Side-chain swaps in a nanobody against a phage integrase domain

An aspartate in a loop just after two consecutive prolines is the most distinctive residue of the site examined here, and it lies beside a patch of nonpolar helical side chains. The target is a bacterial phage integrase N-terminal SAM-like domain-containing protein, and the binder is a nanobody. All structures and binding effects are computed, not measured.

Target: MTSLRQQMTDEMQLRGLASRTQQSYLNAVRQLAEYYHKPPDQISEEELRAYFLHLMKEKQLSPSSCRVAHYAIRFLYVHTLGQRWPDGLVVRPQMSIYTL

Starting nanobody: QVQLQESGGGLVQAGGSLRLSCAASGSISGITRMGWYRQAPGKEREFVATISSNGGINYADSVKGRFTISRDNAKNTVYLQMNSLKPEDTAVYYCAVLVLVGGSPWDLARYWGQGTQVTVSS

The predicted pose of the binder on its target:
Amino acid sequence: MTSLRQQMTDEMQLRGLASRTQQSYLNAVRQLAEYYHKPPDQISEEELRAYFLHLMKEKQLSPSSCRVAHYAIRFLYVHTLGQRWPDGLVVRPQMSIYTL
Amino acid sequence: QVQLQESGGGLVQAGGSLRLSCAASGSISGITRMGWYRQAPGKEREFVATISSNGGINYADSVKGRFTISRDNAKNTVYLQMNSLKPEDTAVYYCAVLVLVGGSPWDLARYWGQGTQVTVSS
């Protein structure tokens, strides 16, 4: 048994992420889980899309802040859980996740 | 604590089928997701399939259309039906579960089974 939060932290440290970035990623995942009141691994692709739209449209976060949230959640799925990232949530080099 | 018991591995010819089972016991009420990962000799462990307690399913691209994950909630058991098996599917297959272990929805822990060997001969 290993804590998922600790596994994510270990993966970020192995990849050389700065301490402040690690805190931002863990906070982004926590905010997602609290927004839906459910464990982050139970949140659907449709819910993730709606969440990213919520960050842009309702919270009006900057594009860079939205990218941090997107990368943090993707990091949980791909590098921590080892799961496939949803095709509809592909990160683009210069554009937000909203241009699918 | 959660205990996992895998079964159903074995030797099969290419094109054949196997069905893996993983039964969870112990403190199982908090399980949020069950699934399968595999590791071939000399390679990193890779994702195969997961199913959430809410029924959400995710497959690796390499197995989509050939493998089917399902669960029997009454038996706390997850299954992997593997059809059209190929030699590259040869690996130790591990059952894994995520369990909510605290008051915060972020308080998750992962448990692993001991693994079951699947060998696909040509």

Numbering is sequential along each chain. Each mutant is built on and compared with the parent, the best design so far.

(1) L100Y and L108T both alter CDR3. L100 only grazes target P39, while L108 packs against target L4, P39 and P40 and shares a backbone hydrogen bond with L4. Predicted recognition of the target is far poorer, and the parent stays. No reliable pose emerges. Threonine may cover the nonpolar patch badly, but the swaps cannot be separated.

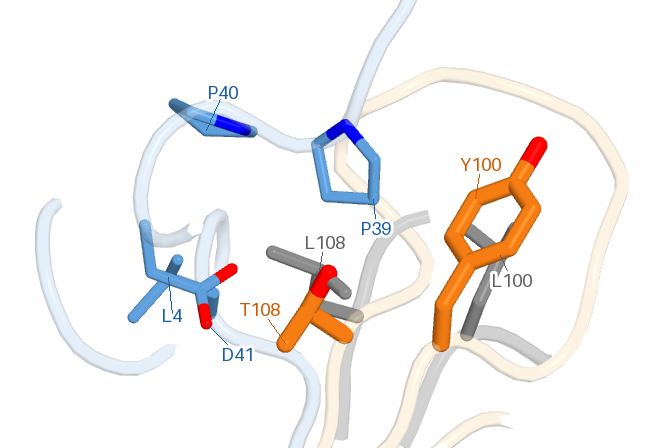
L108T and L100Y near target L4, P39, P40 and D41, with old side chains gray, new ones orange and target residues blue. These views use one predicted model apiece and draw its polar contacts as dashes; the discussion ignores those that don't recur across predictions.

(2) T32H in CDR1 is paired with N58D in CDR2. T32 rests on target P39 and Q42 and hydrogen-bonds to D41 and, through its backbone, Q42; N58 brushes target Q83 and R84. The computed verdict is a severely impaired binder, and both swaps are dropped. The complex cannot be placed with confidence. Histidine may crowd the loop, though the added charge could also matter.

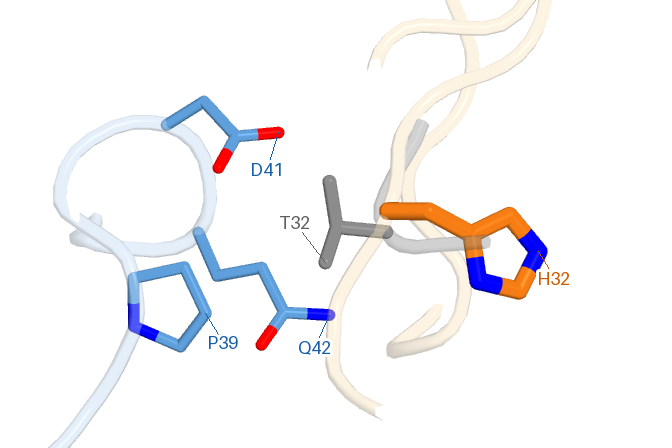
T32H overlaid on the parent's pose, beside target P39, D41 and Q42.

(3) T32S removes a methyl group facing that same loop. W106F shrinks the CDR3 residue lying against target L4, R5, M8, V29, P40 and L76. With both in place, affinity is expected to fall, so neither is kept. The pose is uncertain, and either swap could cost nonpolar packing.

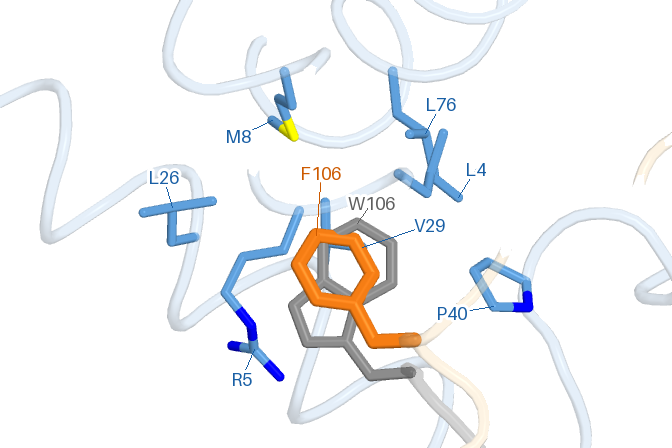
W106F among target L4, R5, M8, L26, V29, P40 and L76.

(4) W106F is next combined with A109V, at a CDR3 position touching target M1. Modelled recognition is much poorer, and the parent stands. No dependable pose results. The failure of both F106 mutants suggests that the patch prefers the larger indole ring, although neither isolates that swap.

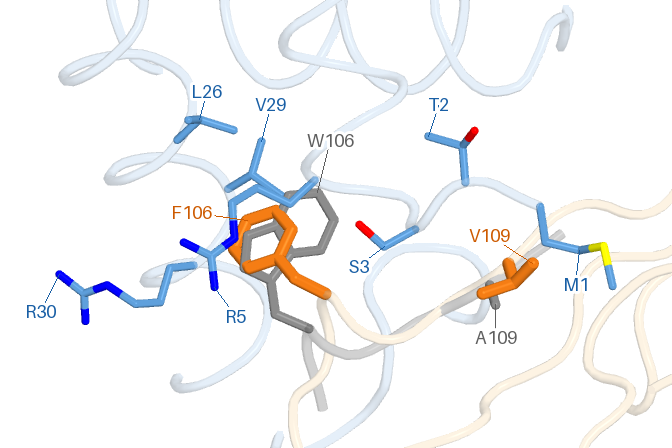
W106F and A109V with target M1, T2, S3, R5, L26, V29 and R30.

(5) G56N alters a CDR2 position with no consistent target contact, and P105Y replaces a CDR3 proline lying on target A33, K38 and P39. The prediction is an improved binder, which becomes the parent. Y105 packs against target A33, E34, H37 and K38 and hydrogen-bonds to H37, while N56 still makes no lasting contact. The pose shifts: binder T32 loses its P39 contact and hydrogen bonds, while binder Y37 engages target D41, and binder F47 and T50 engage Q42. Tyrosine's reach is a plausible cause, but this pair cannot establish it.

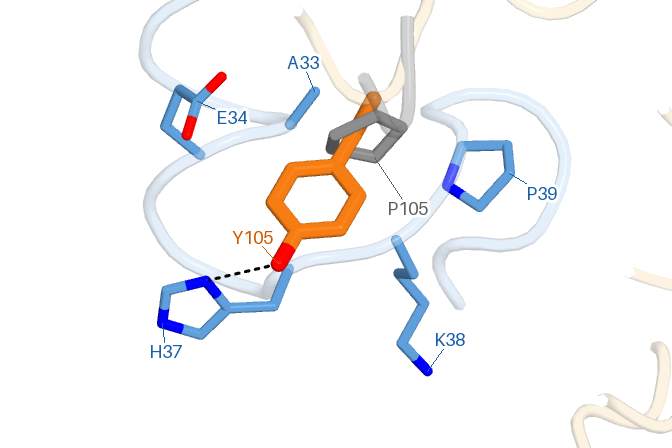
P105Y beside target A33, E34, H37, K38 and P39.

(6) R110L replaces a CDR3 arginine that hydrogen-bonds to target Q7 and forms a salt bridge with D41. Once it is in the sequence, predicted affinity is about unchanged, and the parent is retained. L110 makes a backbone hydrogen bond with target T2. The pose moves, restoring the lost contacts of binder T32 at the expense of those just gained by Y37, F47 and T50. This exchange may offset the loss of arginine.

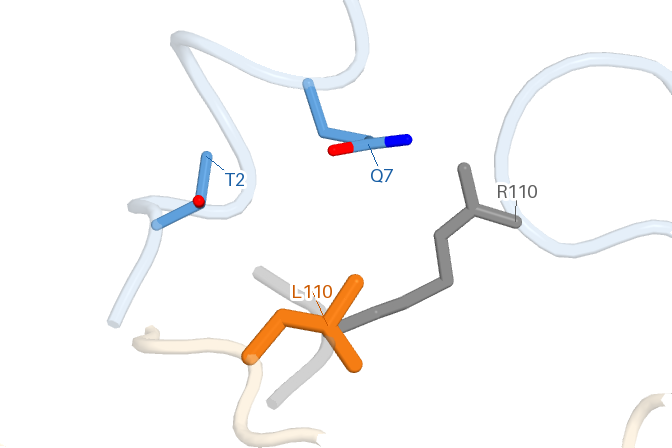
R110L near target T2 and Q7, with the parent overlaid on the new pose.

(7) L98Q and A109F change CDR3 residues with only glancing contacts, L98 to target P39 and Q42 and A109 to target M1, T2 and S3. Computed recognition is far poorer, and the pair is discarded. With no trustworthy pose, neither the new polarity nor the added bulk can be singled out.

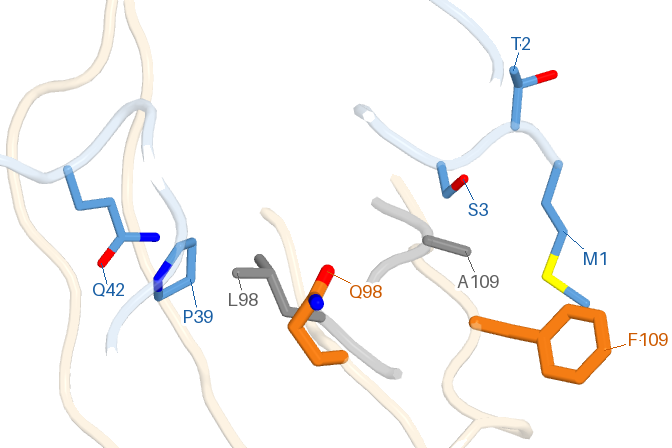
A109F and L98Q overlaid on the parent's pose, with target M1, T2, S3, P39 and Q42.

(8) R110K keeps the positive charge facing target Q7 and D41. The modelled verdict is an impaired binder, so arginine stays. Lysine preserves the salt bridge but loses the Q7 bond, and binder D61 loses a hydrogen bond to the backbone of target E45. Leucine also lacks the Q7 bond yet is tolerated, so that loss alone does not explain the result.

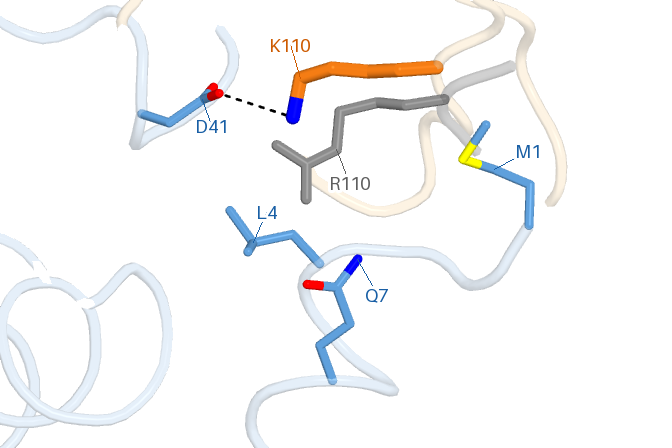
R110K with target M1, L4, Q7 and D41.

(9) L98V shortens the CDR3 side chain that skims target P39 and Q42. Affinity is expected to rise, and this mutant becomes the parent. V98 packs against target L4 in a shifted pose. Binder T32 regains target P39, D41 and Q42, while binder Y37 releases D41, and F47 and T50 release Q42. A similar exchange brings no gain with R110L, so the fit of the compact valine probably contributes.

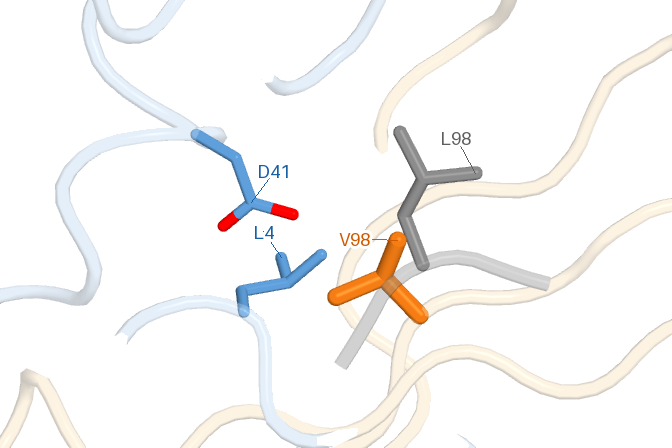
L98V near target L4 and D41, with the previous parent overlaid on the new pose.

(10) N58Y replaces a CDR2 asparagine that now hydrogen-bonds to the backbone of target R84. Predicted recognition is poorer, and the swap is dropped. Y58 packs on target Q83 instead, and binder R110 loses a hydrogen bond to the backbone of target L81. Binder T32 gains a backbone bond to Q42 and binder R33 a salt bridge with D41, but these apparently do not compensate.

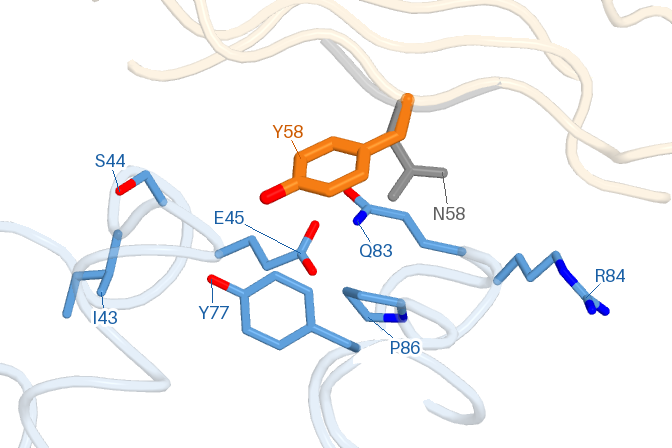
N58Y with target I43, S44, E45, Y77, Q83, R84 and P86.

(11) Y105P restores proline where tyrosine covers target A33, H37, K38 and P39 and hydrogen-bonds to the H37 backbone. The computed result is a greatly impaired binder, so tyrosine is kept. Proline reaches only A33 and P39; binder R33 also stops packing on D41, and binder L100 on P39. Because N56 remains, this isolates the value of tyrosine, which probably lies in spanning the helix end and adjoining loop.

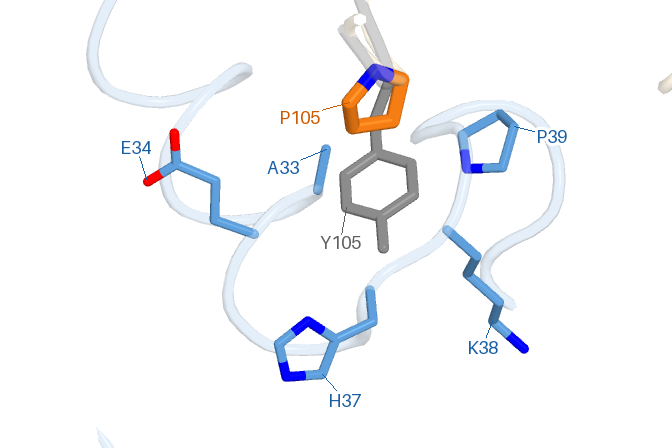
Y105P beside target A33, E34, H37, K38 and P39.

(12) S52T adds a methyl group to a CDR2 serine in marginal contact with target D41 and Q42. With this swap, predicted affinity is higher, and it is carried forward. T52 packs against Q42. Binder T32 gains a backbone hydrogen bond to Q42, and binder R33 gains the D41 salt bridge and packing on target L81, though binder T50 loses a bond to target Q83. The methyl probably fills a small gap and steadies its neighbors.

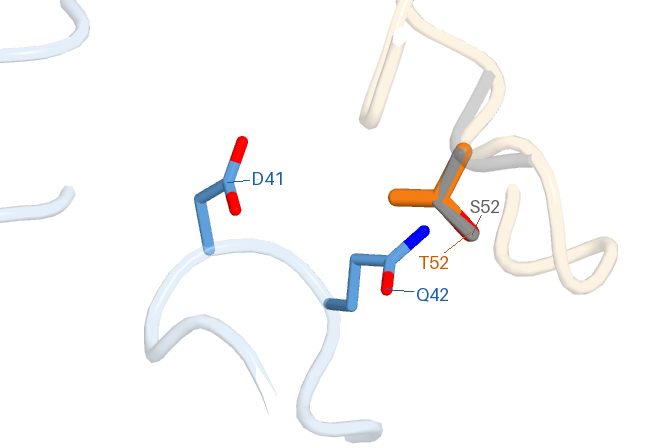
S52T beside target D41 and Q42.

(13) W106R and L108Y change two central CDR3 residues. W106 contacts target L4, R5, M8, V29, R30, P40 and L76; L108 contacts target L4, P39, P40 and D41. Modelled recognition is far poorer, and the parent stands. No convincing pose is found. Arginine would bring charge to a nonpolar patch flanked by target arginines, but either swap could be responsible.

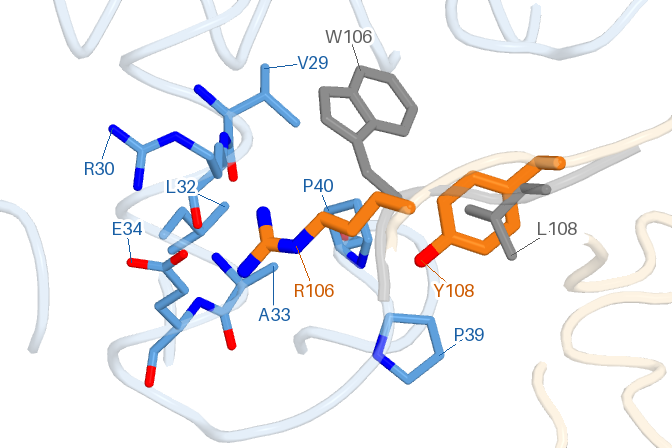
W106R and L108Y overlaid on the parent's pose, with target V29, R30, L32, A33, E34, P39 and P40.

(14) L108Y alone replaces the leucine seated between target L4 and the P39–D41 loop. The predicted verdict is a badly impaired binder, and leucine stays. The pose is again unreliable, suggesting that tyrosine does not fit this space. This swap could by itself account for the preceding result, leaving the effect of W106R unknown.

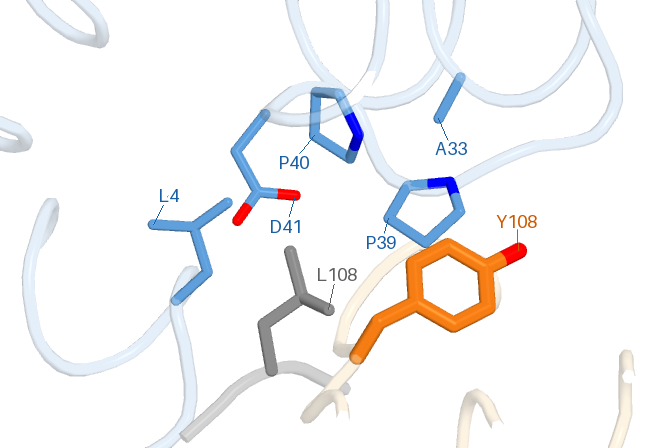
L108Y among target L4, A33, P39, P40 and D41.

(15) R33K alters the CDR1 arginine that packs on target D41 and L81, forms a salt bridge with D41, and hydrogen-bonds to Q83 and the D41 backbone. Affinity is expected to fall sharply, so the swap is rejected. Lysine keeps both hydrogen bonds and the D41 packing but loses the salt bridge and L81. Binder F47 also loses target G82, and binder N58 loses Q83. Arginine's broad guanidinium group probably bridges these residues better.

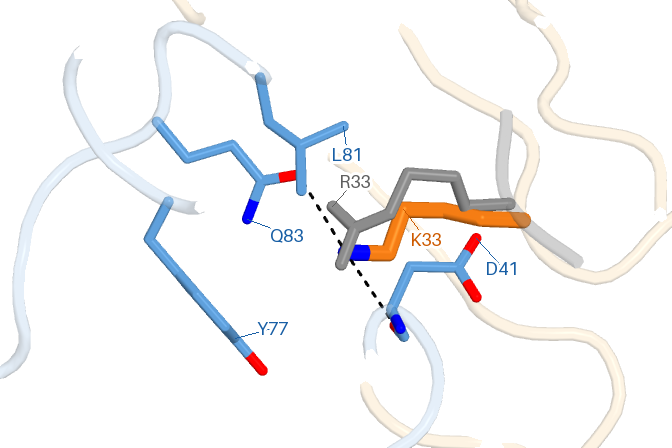
R33K with target D41, Y77, L81 and Q83.

(16) Y105P is tested in the T52 parent, where tyrosine still spans target A33, H37, K38 and P39. Computed recognition is much poorer, and tyrosine remains. Proline touches only A33, again suggesting that this surface needs a longer reach.

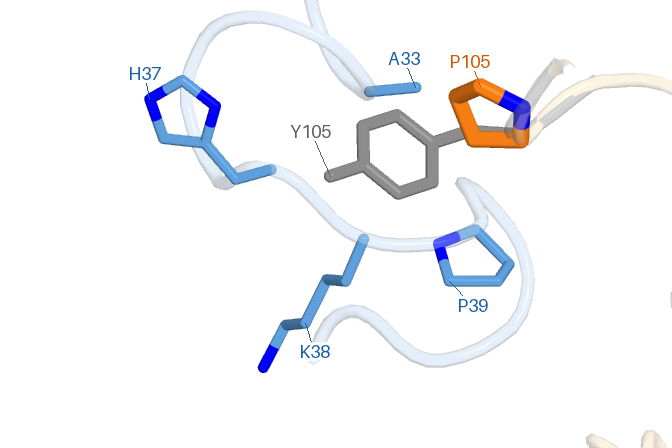
Y105P with target A33, H37, K38 and P39.

(17) T32S alone trims the CDR1 threonine that packs on target P39 and Q42 and hydrogen-bonds to D41 and Q42. The model indicates an impaired binder, and the parent is kept. Serine still hydrogen-bonds to both residues but loses the packing; binder L100 also loses P39, and binder L108 loses D41. The methyl group therefore seems to matter in addition to the hydroxyl.

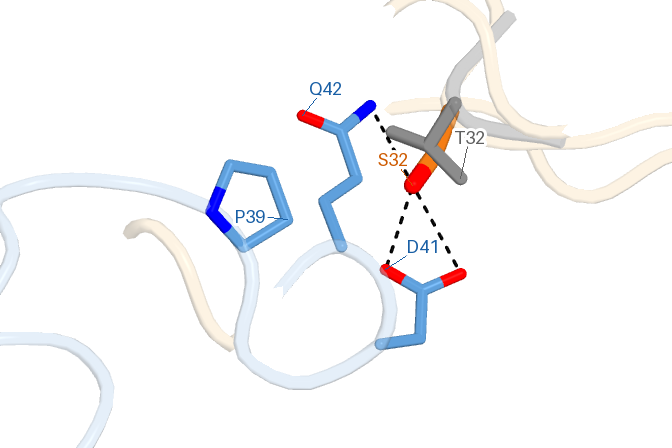
T32S beside target P39, D41 and Q42.

The best design is mutant 12, carrying S52T, G56N, L98V and P105Y. It has a confidently modelled interface and is predicted to bind far better than the starting nanobody.

Final nanobody: QVQLQESGGGLVQAGGSLRLSCAASGSISGITRMGWYRQAPGKEREFVATITSNGNINYADSVKGRFTISRDNAKNTVYLQMNSLKPEDTAVYYCAVVVLVGGSYWDLARYWGQGTQVTVSS

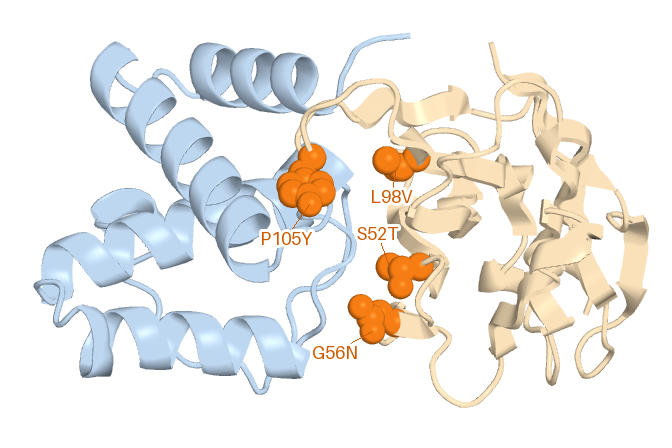
The final complex, with the target pale blue, the binder pale orange and side chains that differ from the start as orange spheres.

Against this target, the predictions favor nonpolar CDR3 side chains on the patch around target L4, M8, V29, P40 and L76: valine at binder position 98, leucine at 108 and probably tryptophan at 106, which is never swapped alone. They favor tyrosine at 105 to cover target A33 and H37–P39. At target D41 and Q42, they favor arginine at binder position 33 and threonines at 32 and 52, whose methyl groups add packing. Asparagine at 58 suits the backbone of target R84. Binder N56 reaches target Q42 and S44 in the final model, but its own contribution is untested, and position 110 tolerates leucine in the one parent tried. The predictions argue against tyrosine at 58 or 108, proline at 105, serine at 32, and lysine in place of arginine at 33 or 110.